User: The target is a NUDIX domain-containing protein: MPLVRPATRGLVVAQDRLLVTVMRGRTGEFWLTPGGGQDFGESKVDNVAREVLEETGYRVRVGALACGRDYIGAHHFPEWDTGFQQTELWFWCELLGHEGGVPHEELPLKAAVLPDAAQTAVRWVPLGELVGSPLYPRRLASWLTEDPATRPVWLGDVN

The starting design is a 77-residue minibinder: GPVDRDELRRDPAAAFRLAVRILSEVIDESAETGAGEPFAELRDRALAQVREAVGGDEELVRIHAHLLDNLTAKLRQ

This is the structural model for those sequences.
């Protein structure tokens, strides 16, 4: 029986920039916020902090729940992703530092970097450049520009 | 060269970098053949290569299985 995978992601914002991981997909480059599947015995807050540290080297304080989405693979990629579905939750994160002491955008940012790999870089992207960027889900980019007082918490089945 | 297993245990970023490197090699090989393999097959091939690289160390295999599951889940574009 297929399962619905629980996952969390971090919205790490510093100096009006969002931390993203640069991915290399089947049809080119795209960006994601750092995050991943929740381990058994792990809280969602610990999940976010661990994934951000593992993927980017940044340490964060996890704050409030920001938003969530369904991802139903059969709806977004019916040709090859019919067996995958997850519930994704985003948490606001406050940047505390980098494991290696590497400072943020105004100083060189280091990534868990590979030459031409599944994740090729970690990047700080100005918030004003997110709409129209290869950040996924696309709805997240527009959501980040919307009025915090009225924007939805639940984004639906989006990619 | 051989991996530094003690580093992989103590440094989560080192473990993550190994997972990304091996998965990227598997993806590149798959792209060269035009196979269009499902992510589950790419994940399993990458995990087999990790197992070989860490000398069958089952704790490191489990750590990297989680990392590879996460990475393949993220490649859905």

Where does it sit?

Model: It lies across the target's strands, an acidic helix carrying E51, E54 and E55, and loops around R26, D39, W80 and D116. All structures and binding outcomes here are computational estimates, and none has been measured.

User: Binder F16, in helix 2, rests against target E54 and E55. If F16->K were the only difference, would binding remain the same?

Model: No, it is predicted to increase. The pose shifts, and K16 forms salt bridges with target E54 and D116 while touching L114. A positive charge probably suits this acidic patch better than an aromatic ring, despite target R50 nearby. This becomes the baseline, the design that further edits build on.

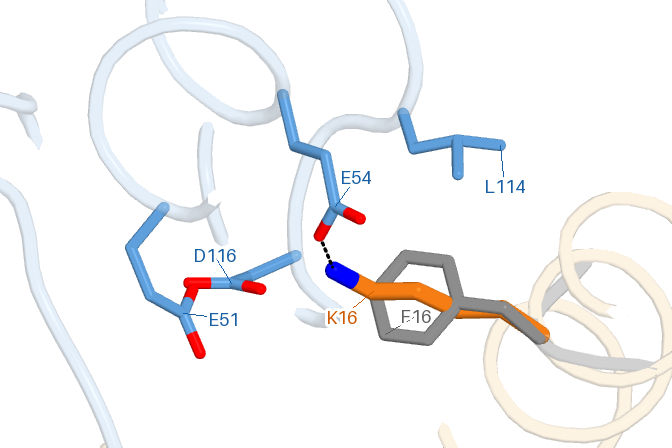
F16->K near target E51, E54, L114 and D116, with the old binder laid onto the new pose, the old side chain gray, the new one orange and target residues blue. In every panel, a dashed line is a polar contact in that particular model; some don't hold up in repeat predictions, and the text doesn't count them.

User: Binder L42, in helix 3, grazes target R26. Does L42->D make the binder stickier?

Model: No, it is modelled as about equally sticky, so L42 stays. D42 pairs with target R26, but binder E37 and F39 lose contact with that arginine, and K16 loses its bridge to target D116. The changes may cancel out.

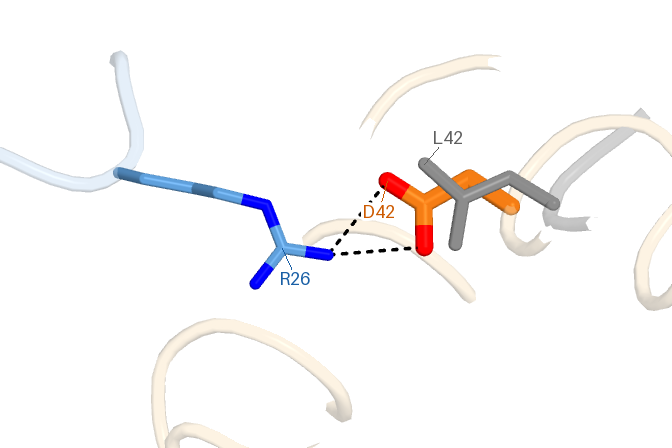
L42->D beside target R26.

User: Binder L71, in helix 4, lies against target D116. Weaker or stronger with L71->Q?

Model: Far stronger, by prediction. Q71 keeps that contact and hydrogen-bonds to target D116 and the backbone of A117, while binder K16 gains a bond to the target's L114 backbone. The amide likely satisfies polar groups that leucine could only cover. Q71 joins the baseline.

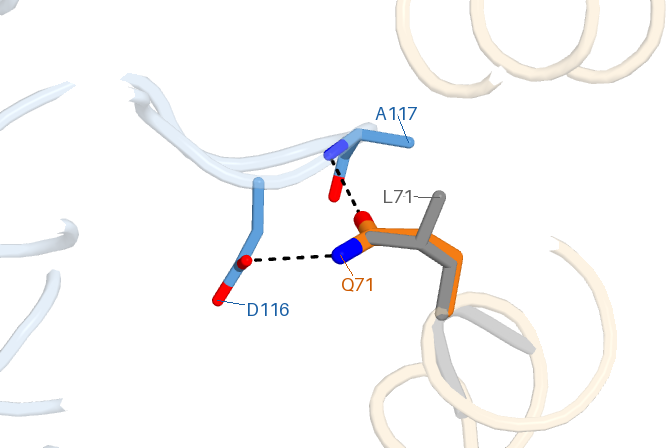
L71->Q beside target D116 and A117.

User: Binder R17 in helix 2 touches target L114, loop residue P38 touches target W80, and Q71 makes those bonds. Do R17->A, P38->T and Q71->M together make the association less stable?

Model: Yes, it is expected to be far less stable, and none is kept. T38 still meets target W80, but A17 has no steady contact and M71 only brushes target D116. Binder G36 and F39 also lose backbone bonds to target W80. Losing the glutamine's bonds plausibly matters, though this trial cannot separate the edits.

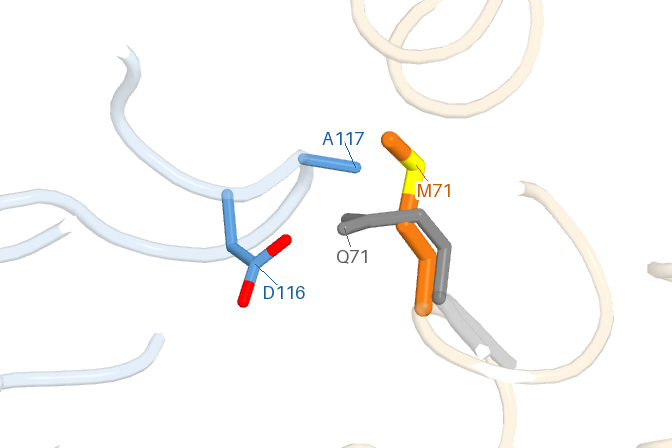
Q71->M beside target D116 and A117.

User: Binder A40, in helix 3, has no steady target contact. Would A40->N give a stronger or weaker candidate?

Model: Neither; it seems equivalent in the predictions, so A40 stays. N40 just reaches target W80, suggesting a position too peripheral to add much.

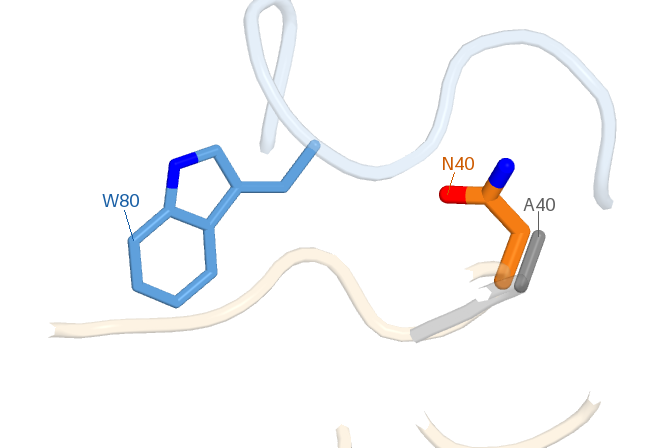
A40->N beside target W80.

User: Binder N70, in helix 4, hydrogen-bonds to target R5. Is the N70->R variant a stronger binder?

Model: No, it is predicted to be weaker. R70 gains a salt bridge to target D39 and a bond to the Q38 backbone, but sits near target R5 and R50. Repulsion may outweigh those gains. The baseline keeps N70.

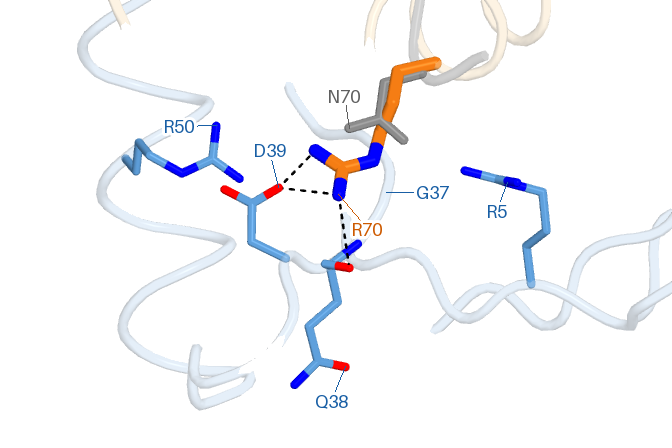
N70->R among target R5, G37, Q38, D39 and R50.

User: Binder G36, in a loop, bonds through its backbone to target W80. With G36->F alone, would binding remain the same?

Model: Yes, computed binding is about the same, and G36 stays. F36 leans on target R26 and W80, but binder F39 loses its R26 contact and its backbone bond to W80, apparently an even trade.

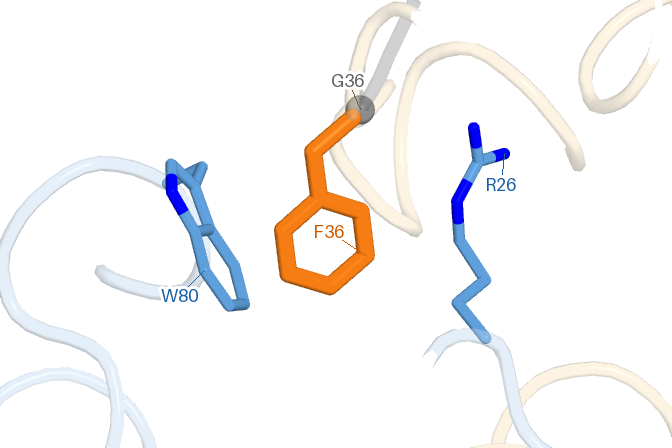
G36->F beside target R26 and W80.

User: Binder A13, in helix 2, sits against target L114. Does A13->V make the binder stickier?

Model: No, less sticky in the model, so A13 stays. V13 still touches target L114, but binder K16 loses its bond to that residue's backbone and its bridge to target D116. The branched side chain may nudge the lysine out of place.

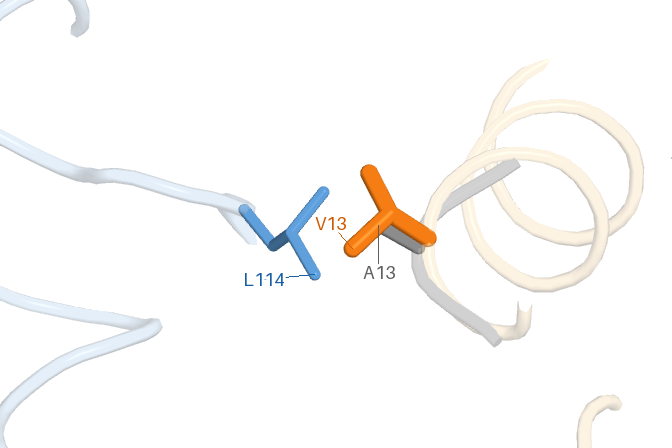
A13->V beside target L114.

User: Binder Q71 hydrogen-bonds to target D116 and A117. Weaker or stronger with Q71->F?

Model: Far weaker, by prediction. F71 lies against target D116 without either bond, and binder K16 loses its polar links to the same loop. As with leucine, nonpolar contact seems a poor substitute for the amide. Q71 stays.

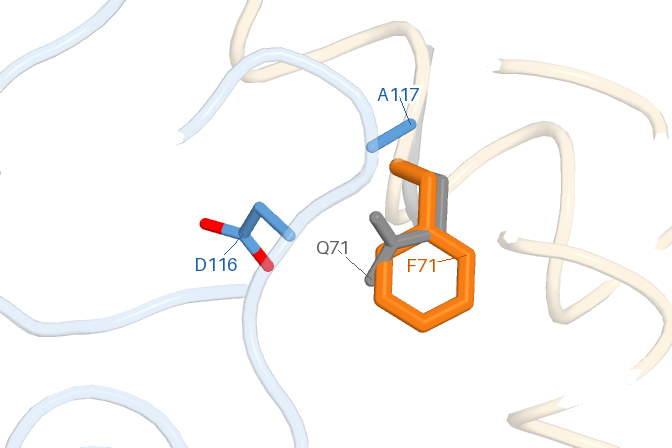
Q71->F beside target D116 and A117.

User: Binder S24, in helix 2, now only skims target A117 and A118. Does S24->N make the association less stable?

Model: No, it is expected to become more stable. N24 rests on target A117 and hydrogen-bonds to target R24 and the A118 backbone. The longer side chain probably reaches partners that serine misses in this pose. N24 enters the baseline.

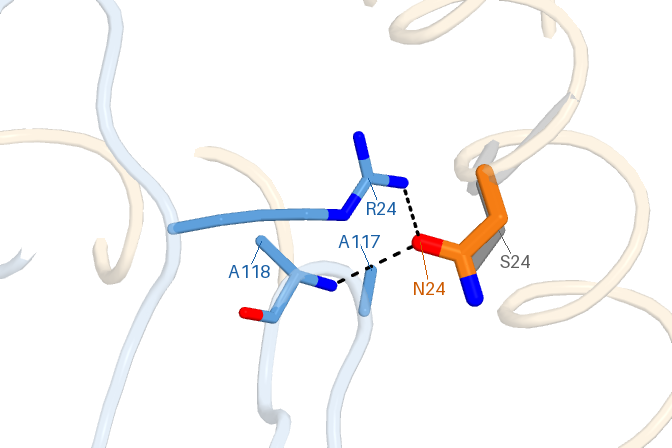
S24->N beside target R24, A117 and A118.

User: Binder K16 bridges to target E54 and D116, and K74, in helix 4, to target E51, E55 and D116. Binder R76, in the tail, pairs with target D81 and touches Y71 and F84. Would K16->M, K74->H and R76->S together give a stronger or weaker candidate?

Model: Far weaker, the predictions suggest, and the baseline stands. The variant cannot be placed reliably, so its contacts are unknown. Removing positive charges that face acidic residues is the likely cause, but no single edit can be blamed.

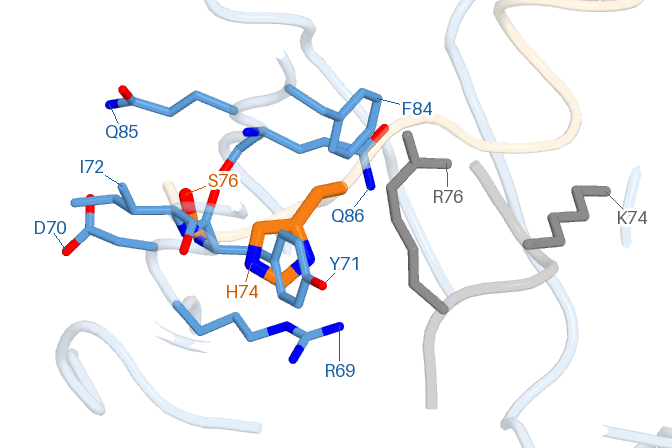
K74->H and R76->S, with the variant laid onto the earlier pose, near target Y71, F84 and Q86.

User: Binder R76 still meets target Y71, D81 and F84. Is the R76->K variant a stronger binder?

Model: No, it is predicted to bind about as well. K76 keeps the bridge to target D81 and touches F30 and Y71, so either positive side chain appears to serve. R76 stays.

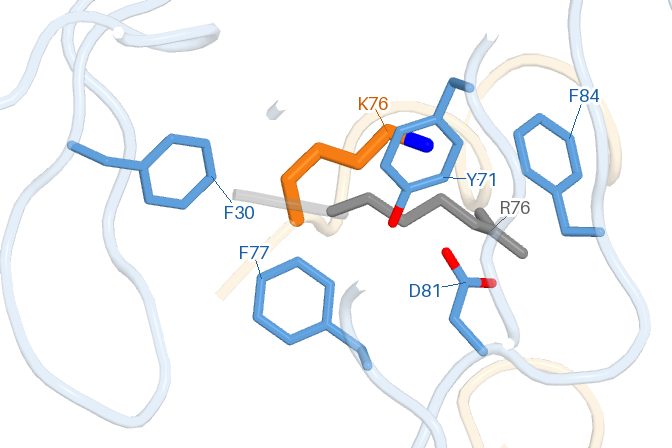
R76->K among target F30, Y71, F77, D81 and F84.

User: Binder F39, in helix 3, contacts target R26, W80 and D81, with a backbone bond to W80. If F39->N were the only change, would binding remain the same?

Model: Yes, computed binding is about the same, and F39 stays. N39 keeps the backbone bond and hydrogen-bonds to target R26 and D81, perhaps making up for the missing ring.

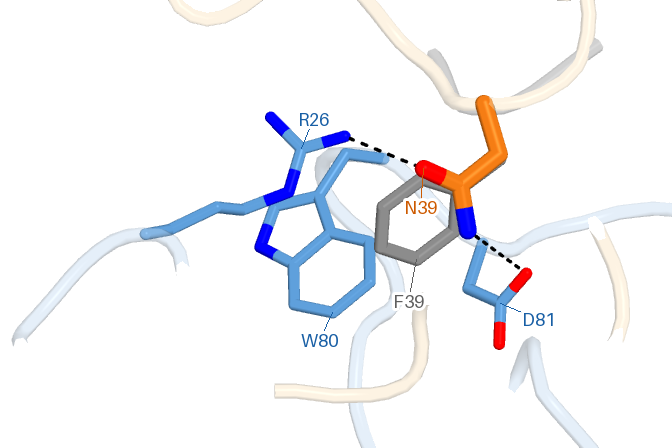
F39->N beside target R26, W80 and D81.

User: Starting from those same phenylalanine contacts, does F39->L make the binder stickier?

Model: No, it is modelled as about equally sticky and is not kept. L39 touches only target W80, which again suggests the ring is dispensable.

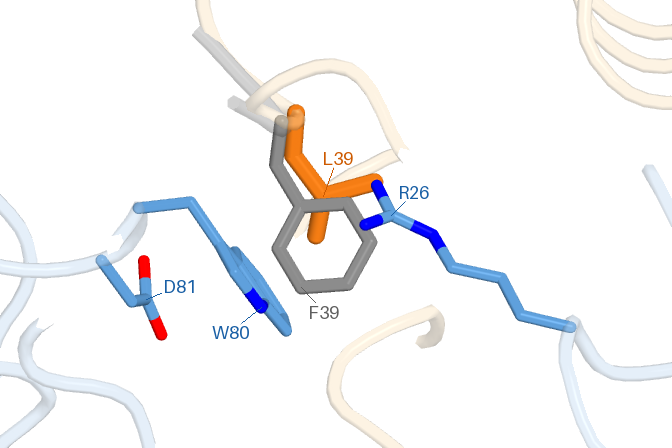
F39->L beside target R26, W80 and D81.

User: In the binder loop just before F39, E37 bonds through its backbone to target R26, and P38 touches target W80. Weaker or stronger with E37->L, P38->M and F39->P?

Model: Stronger, by prediction, and all three join the baseline. L37 grazes target R26, M38 lies against R26 and W80, and binder P39 and R76 also meet W80. Methionine may fit flexibly against both target loops while proline steadies the start of helix 3, but the individual contributions are unresolved.

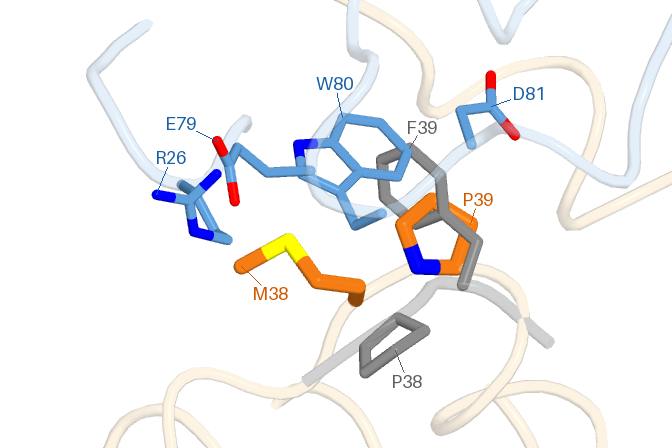
F39->P and P38->M near target R26, E79, W80 and D81.

User: Binder L23, in helix 2, rests on target A117. Does L23->Y make the association less stable?

Model: Yes, it is expected to be less stable, so L23 stays. Y23 still touches target A117, while binder N70 loses contact with target G37. These contacts do not clearly explain the drop.

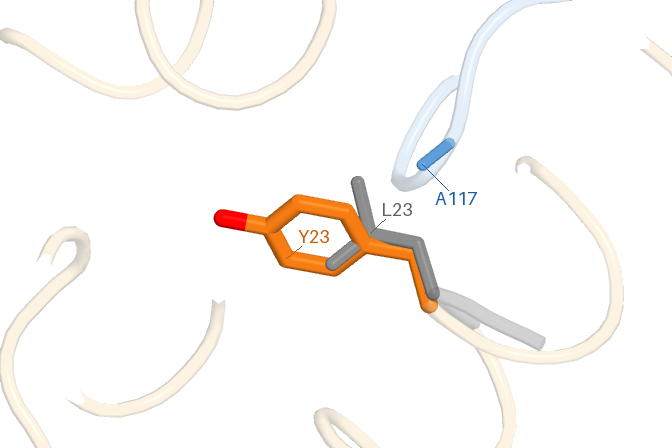
L23->Y beside target A117.

User: Which design ranks best overall?

Model: The one carrying F16->K, S24->N, E37->L, P38->M, F39->P and L71->Q. Its interface is confidently modelled, and it is predicted to bind far better than the start: GPVDRDELRRDPAAAKRLAVRILNEVIDESAETGAGLMPAELRDRALAQVREAVGGDEELVRIHAHLLDNQTAKLRQ

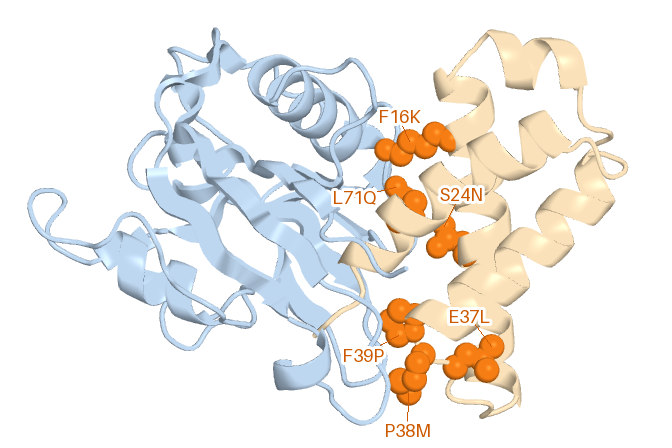
The final complex, with the target pale blue, the binder pale orange and side chains that differ from the start as orange spheres.

User: What does this target want from a binder?

Model: The predictions favor positive side chains facing its acidic residues: binder K16 and K74 toward the target's acidic helix and D116, and arginine or lysine at 76 toward target D81. They also favor amides at binder 71 and 24, which hydrogen-bond to the target's D116 to A118 loop, with a small residue at binder 13 and leucine at 23.

Near target R26 and W80, several single edits make little difference, though leucine, methionine and proline at binder 37 to 39 are favored as a set. The predictions argue against nonpolar residues at binder 71, arginine at 70, added bulk at 13 or 23, and removing the charges at 16, 74 and 76 together.